Student: Which surface does this nanobody cover on its target, an HPr-rel-A system PqqD family protein from unclassified Ignavibacteria? Here are the sequences, each numbered sequentially along its chain.

Target: MTNYHLQENLAVSDSGFLFHASTGETFTVNETGKTIIKLLQQKKEKDEIFSQLVNEFDIEAGLLEKDYEDFINQLKNFSLIEVK

Starting nanobody: QVQLQESGGGLVQAGGSLTLSCAVSGLTSSVRAVGWFRQAPGKEREFVAAIERRTGTTYYTDSVKGRFTISRDNAKNTVFLQMNSLKPEDTAVYYCAATTRFIVLNPNSEDSYDYWGQGTQVTVSS

Predicted starting complex, target first:
Amino acid sequence: MTNYHLQENLAVSDSGFLFHASTGETFTVNETGKTIIKLLQQKKEKDEIFSQLVNEFDIEAGLLEKDYEDFINQLKNFSLIEVK
Amino acid sequence: QVQLQESGGGLVQAGGSLTLSCAVSGLTSSVRAVGWFRQAPGKEREFVAAIERRTGTTYYTDSVKGRFTISRDNAKNTVFLQMNSLKPEDTAVYYCAATTRFIVLNPNSEDSYDYWGQGTQVTVSS
């Protein structure tokens, strides 16, 4: 089971604005991305995150898998999350 | 497949207004957001504005806030960019772009958009 944790040097606002203190880079996320970031802050696992996204946004789970993995890979590429 | 066609470009005096339209066709139900980008001669293409089709949430680059308004007509599958108080610096080819992704990092980035129109020229004379 792969767990992802937000990088400790990442500042996250309630609006979905992200600031990576060590690089000075800023990011924004759409509403679904904001929900994922909040759940990662709460240390939720993938299954819980998917359940929340499906319920809140009325998304078919089969369509969500690829988008979620792509989003996670983007976070990794920008050094915004760690694998544990 | 998603196709995008821009219209409404042209020549306008500084201080004037234009409305750009982006007609979306094909698998229109799969489109989650539409954005506008622009490219001035000799410059990189830059983000202007975007709108999420479901929520109506909007995003603007700082230089157009208060002057440009993005809006949508989901029944007609069309997104509009109302451009007011135009400046010579707004001269560019304007592109609309669409994403079918549910989860978007940096809705202001070209990398978030998979489908692109051909562009429409906007020229603002002094």

Tutor: Its CDR3 loop runs along the target's strand from Phe27 to Val29, passes Asn30, and settles among helices carrying Ile36, Leu63, Asp67, Phe71 and Phe78. All structures and binding outcomes here are computed, not measured.

Student: Each round substitutes residues in the nanobody. For the first, say whether Leu105→Ile raises binding.

Tutor: It doesn't; predicted binding falls. Leu105 rests against the target's Phe27, Phe71, Gln74 and Phe78, while the variant has no reliable placement. Isoleucine is just as greasy but branches nearer the backbone, so shape probably matters here.

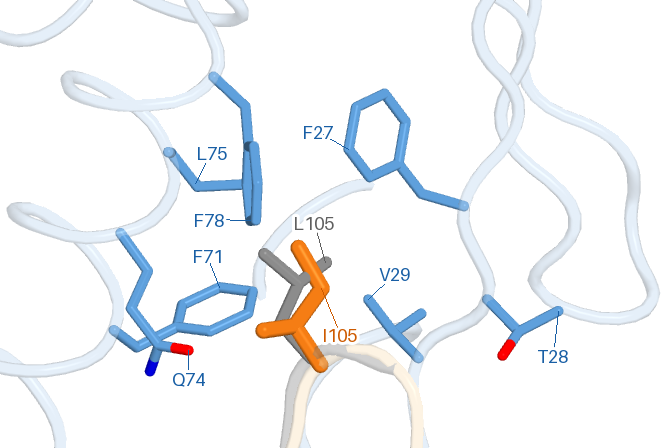
Leu105→Ile near the target's Phe27, Phe71 and Phe78, with the old side chain gray, the new one orange and target residues blue. The close-ups each come from a single predicted structure, whose polar contacts are dashed; the text follows the consensus of the predictions, so the two can differ.

Student: True or false: Thr55→Gly, Phe102→Lys and Ile103→Thr would boost affinity.

Tutor: False; predicted affinity drops sharply, and the pose becomes uncertain. Thr55 has no stable contact, but Phe102 covers the target's Ile59 and Leu63, and Ile103 nestles among Ile36, Leu64, Asp67, Tyr68 and Phe71. Polar replacements plausibly suit these largely oily surfaces poorly.

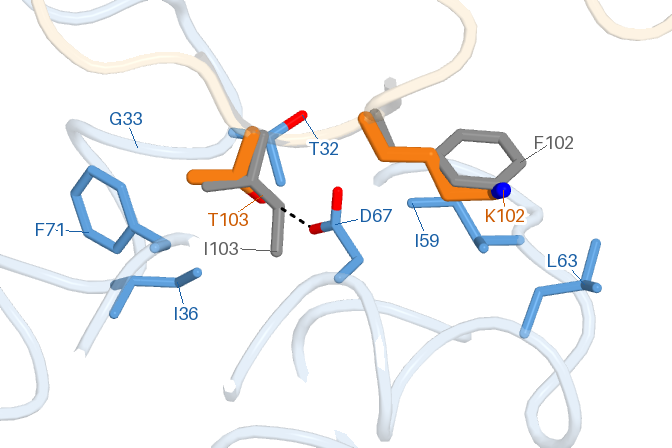
Ile103→Thr and Phe102→Lys beside the target's Ile36, Ile59, Leu63 and Phe71.

Student: Tell me what Arg101→His, Ile103→Thr and Pro107→Ala do to affinity.

Tutor: They lower it greatly in the prediction, leaving no trustworthy pose. Arg101 only grazes the target's Asp67, and Pro107 lies on Thr28 and Val29. Threonine at 103 is a suspect again, though it never appears alone.

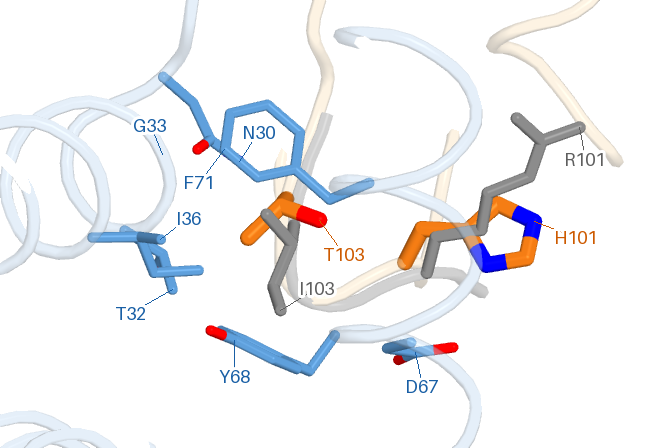
Ile103→Thr and Arg101→His near the target's Ile36, Asp67 and Phe71.

Student: Say whether Tyr59→Phe, in CDR2, raises binding.

Tutor: It doesn't; predicted binding is about flat. The tyrosine skims the target's Val29, Asn30 and Glu31, while phenylalanine leans on Thr28 and Asn30. The hydroxyl seems dispensable, and we keep the starting design.

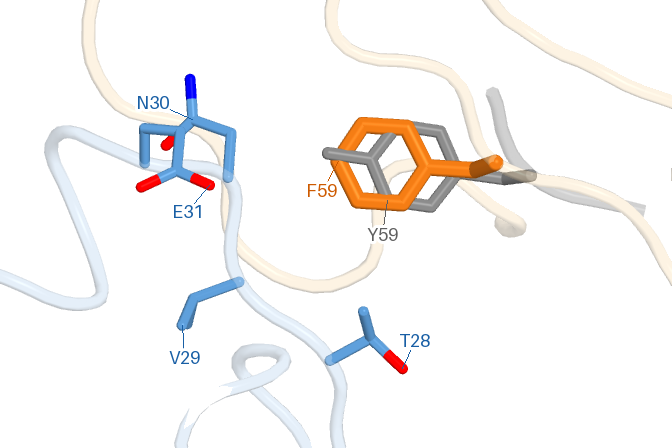
Tyr59→Phe beside the target's Thr28, Val29, Asn30 and Glu31.

Student: True or false: Phe102→Ile would boost affinity.

Tutor: True, predicted affinity goes up, making this the best design so far. The backbone at 102 still hydrogen-bonds to the target's Asn30, Thr32 and Asp67. Isoleucine keeps Ile59 and Leu63 and adds Thr32 and Leu64, the latter taken over from the binder's Ile103. A compact branched chain may fit better than a flat ring. The binder's Glu52 and Thr55 also gain contact with target Glu31.

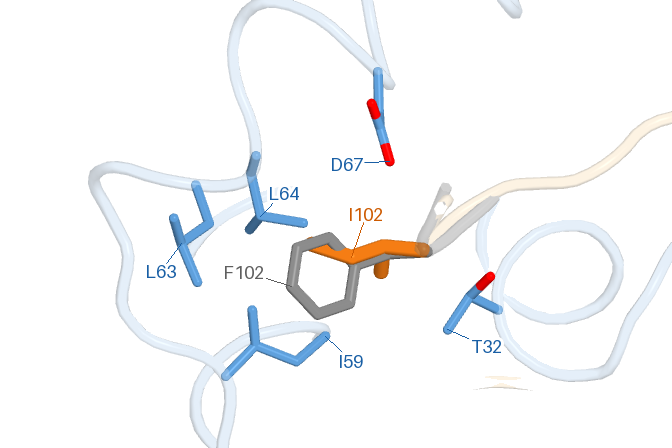
Phe102→Ile among the target's Thr32, Ile59, Leu63 and Leu64.

Student: What do Tyr59→Asp, Ile103→Gln and Leu105→Phe do to that design's affinity?

Tutor: Predicted affinity falls steeply, with no dependable pose. Glutamine brings a polar amide where Ile103 meets the target's Ile36 and Phe71, phenylalanine may crowd Leu105's site, and aspartate could repel target Glu31. Any of these might be responsible.

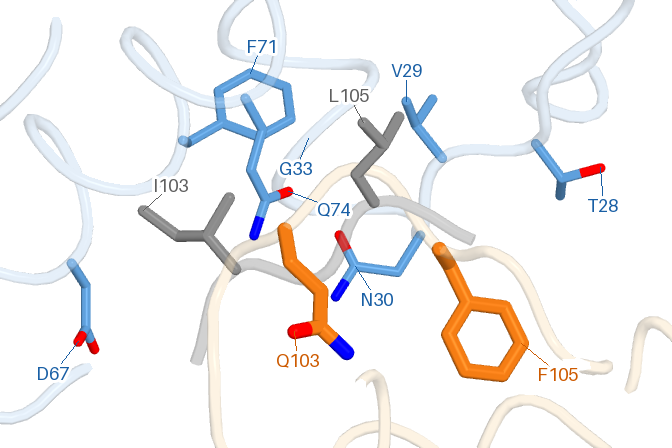
Ile103→Gln and Leu105→Phe near the target's Val29, Asp67, Phe71 and Gln74.

Student: Say whether Tyr59→Arg, Ile102→Arg and Leu105→Arg raise binding.

Tutor: They don't; predicted binding is lower, in a different pose. Arg102 forms a salt bridge with the target's Asp67 but leaves Ile59, Leu63 and Leu64. Arg105 pairs with Glu25 and keeps Phe27 and Phe78, losing Phe71 and Gln74. Arg59 has no lasting contact. The charge pairs apparently don't repay the lost hydrophobic fit.

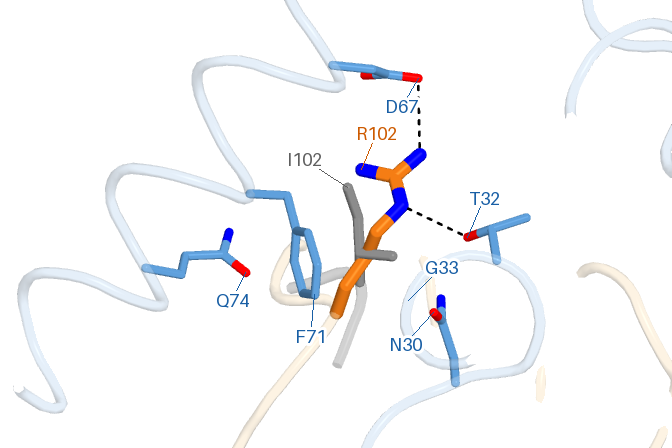
Ile102→Arg near the target's Thr32, Asp67 and Phe71, with the old binder laid onto the new pose.

Student: True or false: Ile102→Leu, Leu105→Ser and Asn108→Glu would boost affinity.

Tutor: False; expected affinity plunges, and the placement is unreliable. Asn108 has no regular partner, and leucine keeps 102 hydrophobic. The likeliest cause is serine, too small and polar to cover the target's aromatic rings as Leu105 does.

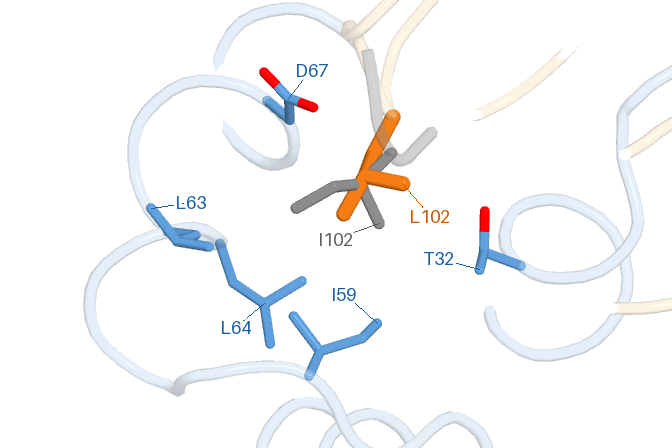
Ile102→Leu near the target's Ile59, Leu63 and Leu64, with the variant laid onto the earlier design's pose.

Student: Tell me what Arg54→Lys, Ile102→Tyr and Ile103→Val do.

Tutor: They lower predicted affinity. Tyr102 keeps the backbone hydrogen bonds but no longer presses on the target's Thr32 or Leu64. Val103 picks up Thr32 yet loses Asp67 and Tyr68, perhaps underfilling its pocket. Position 54 stays marginal, brushing target Asp58.

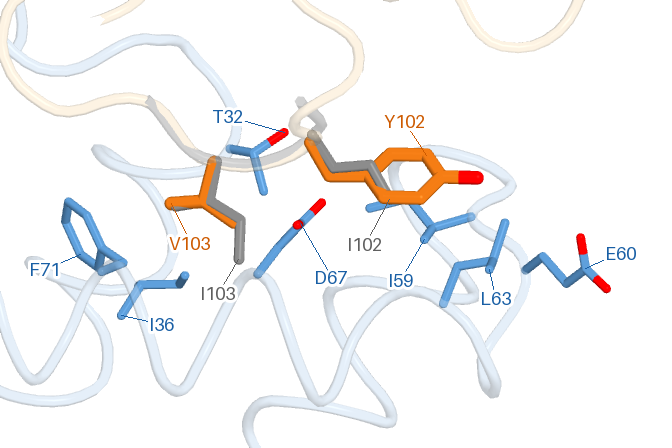
Ile102→Tyr and Ile103→Val near the target's Thr32, Ile36, Leu63 and Phe71.

Student: Say whether Thr100→Leu, Ile103→Phe and Val104→Ile raise binding.

Tutor: They do, by prediction, and all carry forward. Phe103 keeps the isoleucine's partners and adds the target's Thr32, Gly33 and Leu53, suggesting the pocket has room for a ring. Ile104 holds target Asn30 as valine does, and Leu100 just reaches Asp67. The binder's Glu52 and Thr55 let go of target Glu31. Phe103 is the most visible gain, but the credit belongs to the set.

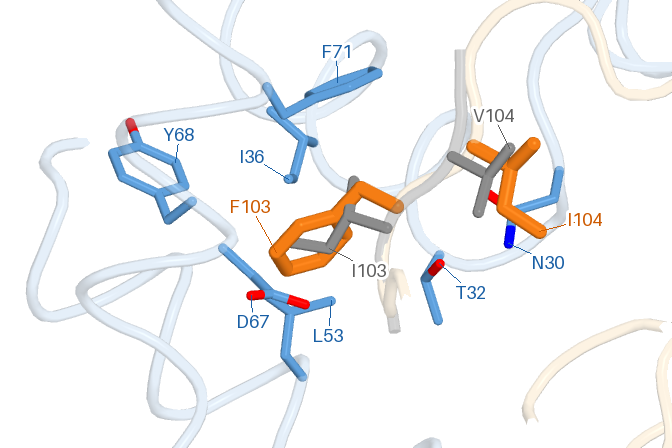
Ile103→Phe and Val104→Ile near the target's Asn30, Ile36, Leu53 and Phe71.

Student: True or false: Ile102→Leu, Phe103→Ser and Asn106→Ile would boost affinity.

Tutor: False; modelled affinity is far lower, and no clear pose emerges. Serine would leave Phe103's pocket mostly empty. Asn106, which touches the target's Phe27 and hydrogen-bonds to the Thr28 backbone, is replaced too, so the blame can't be separated.

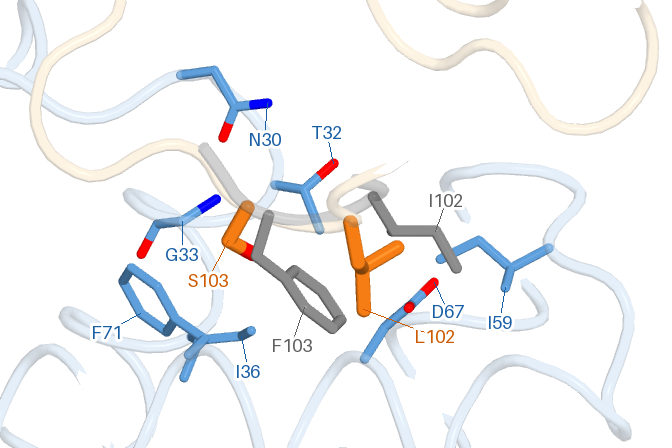
Phe103→Ser and Ile102→Leu near the target's Thr32, Ile36, Ile59 and Phe71.

Student: What do Thr99→Ser, Asn106→Arg and Pro107→Ile do to affinity?

Tutor: They raise it in the prediction, giving the best design so far. Arg106 gives up asparagine's hydrogen bonds to target Thr28 but lies against Phe78 as well as Phe27. Ile107 now makes a backbone bond to that Thr28; unlike proline, it has an amide hydrogen to offer. The binder's Glu52 regains the backbone of target Glu31, despite their like charges, and Ser99 stays off the interface. The changes at 106 and 107 may work together.

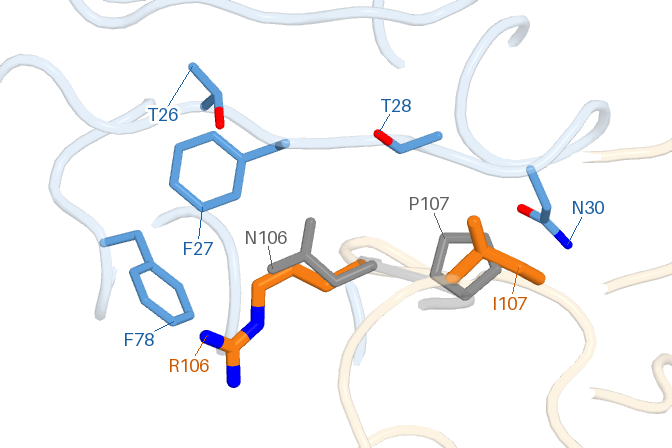
Asn106→Arg and Pro107→Ile beside the target's Phe27, Thr28 and Phe78.

Student: Say whether Leu100→Met, Ile102→Val and Leu105→Asp raise binding.

Tutor: They don't; predicted binding falls heavily, without a credible pose. Leu105 by now also touches the target's Leu75 and Leu80, and burying a carboxylate there should be costly. Valine may also cover less of target Ile59 and Leu63, while position 100 is peripheral.

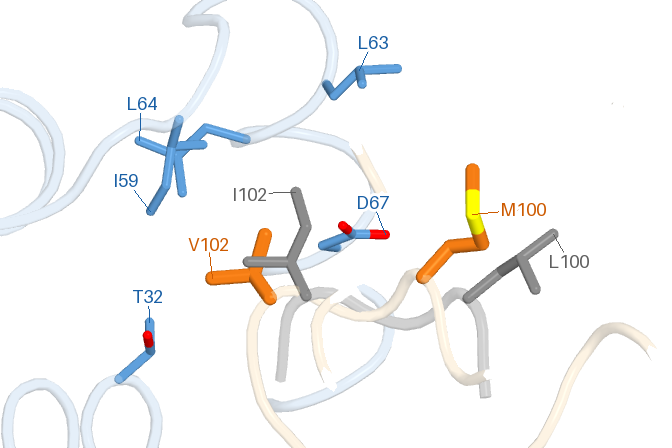
Ile102→Val and Leu100→Met near the target's Ile59, Leu63 and Asp67.

Student: True or false: the nanobody substitutions Thr28→Ile, Ala33→Met and Glu110→Gln would boost affinity.

Tutor: False; predicted affinity stays roughly level, so none is kept. Binder positions 28 and 110 remain out of steady contact, and Met33 only brushes target Asn30. The binder's Ile107 gains a little contact while its Glu52 and Thr55 lose some.

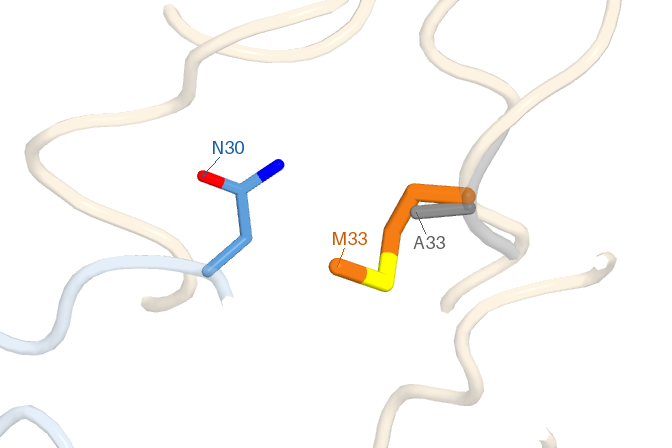
The binder's Ala33→Met beside the target's Asn30.

Student: Tell me what Arg101→Tyr, Leu105→Arg and Arg106→Glu do.

Tutor: They cut predicted affinity severely, and the pose is left in doubt. Arg101 hardly engages the target. More plausibly, a charge in Leu105's hydrophobic site hurts, as may losing Arg106's long reach across target Phe27 and Phe78.

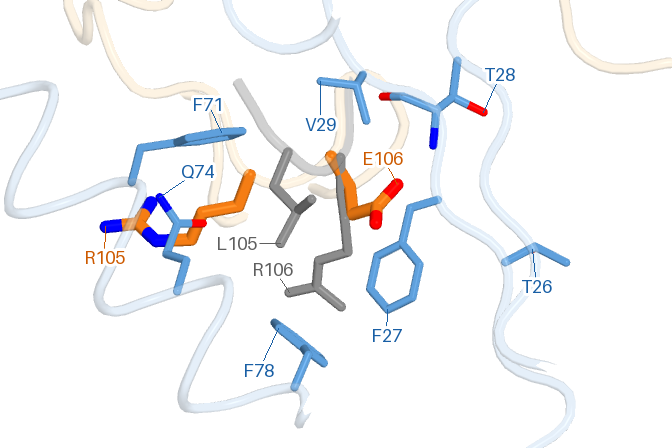
Leu105→Arg and Arg106→Glu near the target's Phe27, Phe71 and Phe78, with the variant laid onto the earlier design's pose.

Student: Say whether Glu52→Arg, Arg54→Lys and Phe103→Leu raise binding.

Tutor: They don't; predicted binding is much weaker, with no settled placement. Arginine might seem a better neighbor for target Glu31, but Glu52's hydrogen bond is to its backbone. Leucine also removes the ring from the pocket at 103, though isoleucine is tolerated there earlier. The contacts don't fully explain so large a drop.

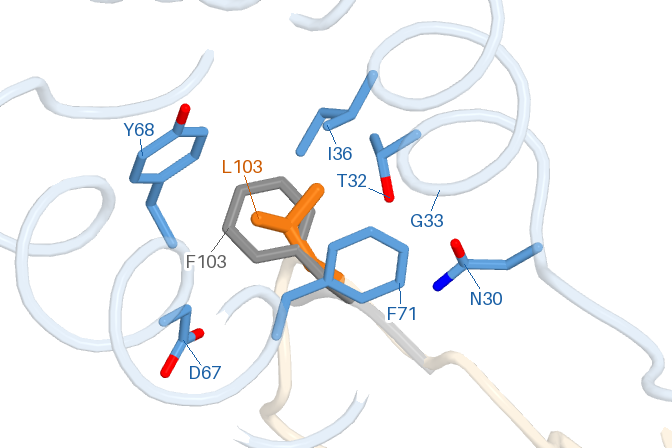
Phe103→Leu near the target's Ile36, Tyr68 and Phe71.

Student: True or false: Asp111→Gly would boost affinity.

Tutor: False; computed affinity hardly moves. Neither residue makes steady contact with the target, and the aspartate stays.

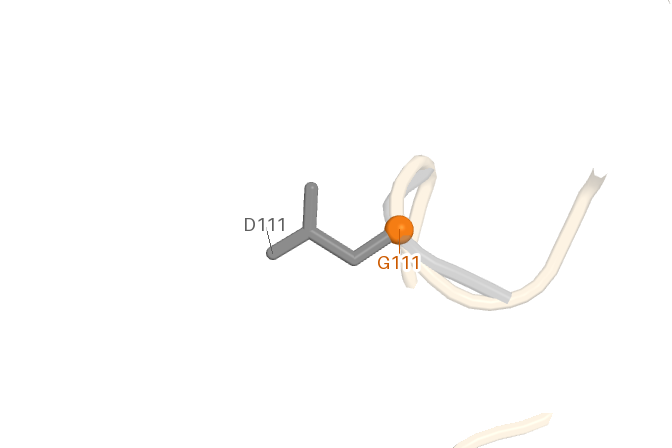
Asp111→Gly, with no target residue close enough to draw.

Student: What does the nanobody's Ala33→Met do by itself?

Tutor: It leaves predicted affinity about unchanged and isn't kept. Methionine again grazes target Asn30. The binder's Ile107 gains target Val29 and Asn30, while its Thr55 loses Glu31 and its Phe103 loses Gly33, which looks like an even trade.

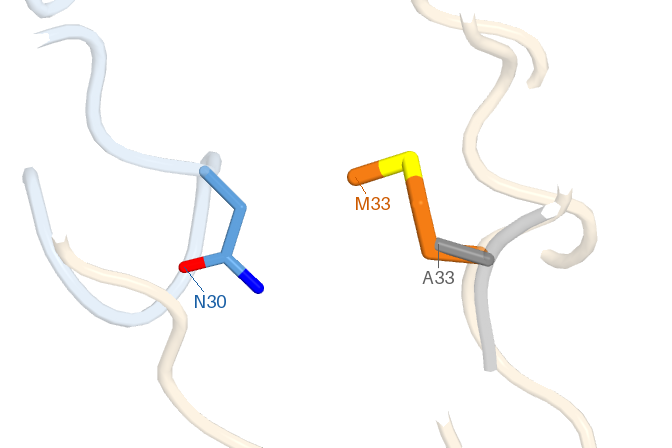
The binder's Ala33→Met next to the target's Asn30.

Student: Say whether Glu52→Pro, Ile102→Leu and Leu105→Asn raise binding.

Tutor: They don't; predicted binding drops a long way, and the pose can't be trusted. Proline cannot make Glu52's side-chain bond to target Glu31, and asparagine puts a polar group in Leu105's oily site. Leucine at 102 always arrives with such disruptive company, so its own effect is unknown.

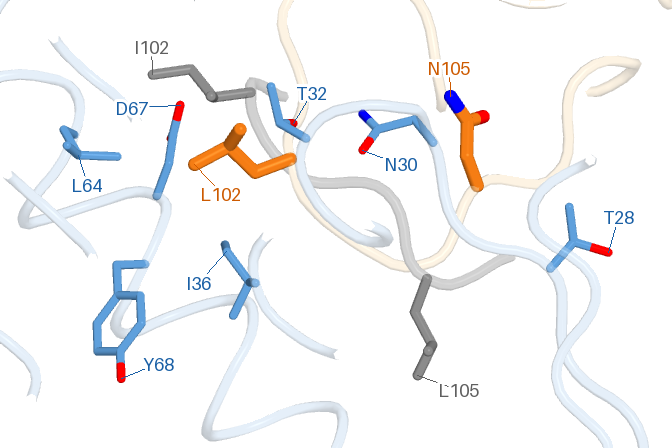
Ile102→Leu and Leu105→Asn near the target's Asn30, Thr32, Leu64 and Asp67.

Student: Which design is best overall?

Tutor: The one from round twelve, carrying Thr99→Ser, Thr100→Leu, Phe102→Ile, Ile103→Phe, Val104→Ile, Asn106→Arg and Pro107→Ile. Its predicted binding is far better than the start's, with a confidently modelled interface.

Final nanobody: QVQLQESGGGLVQAGGSLTLSCAVSGLTSSVRAVGWFRQAPGKEREFVAAIERRTGTTYYTDSVKGRFTISRDNAKNTVFLQMNSLKPEDTAVYYCAASLRIFILRINSEDSYDYWGQGTQVTVSS

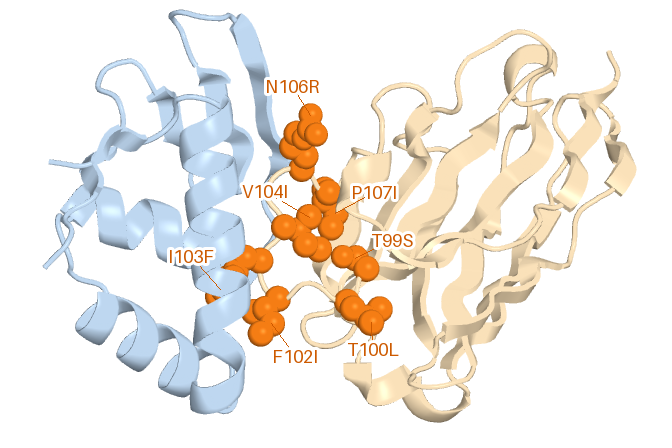
The whole final complex, with the target pale blue, the binder pale orange and side chains that differ from the start as orange spheres.

Student: So what does this target want from a binder?

Tutor: The predictions favor a largely hydrophobic CDR3 stretch from 102 to 107, with backbone hydrogen bonds to the target's Thr28, Asn30, Thr32 and Asp67. They favor isoleucine at 102 against target Ile59, Leu63 and Leu64; phenylalanine at 103 among target Ile36, Leu53, Tyr68 and Phe71; and leucine at 105 against target Phe27, Phe71 and Phe78. Isoleucine at 104, arginine at 106 and isoleucine at 107 complete the fit, though, like Phe103, they are supported only in combination. CDR2 adds edge contacts around target Glu31.

Avoid polar or charged side chains at 102, 103 and 105, even when a salt bridge is available, along with smaller ones at 103 and isoleucine at 105. Expect little predicted gain from peripheral binder positions such as 33, 59 and 111.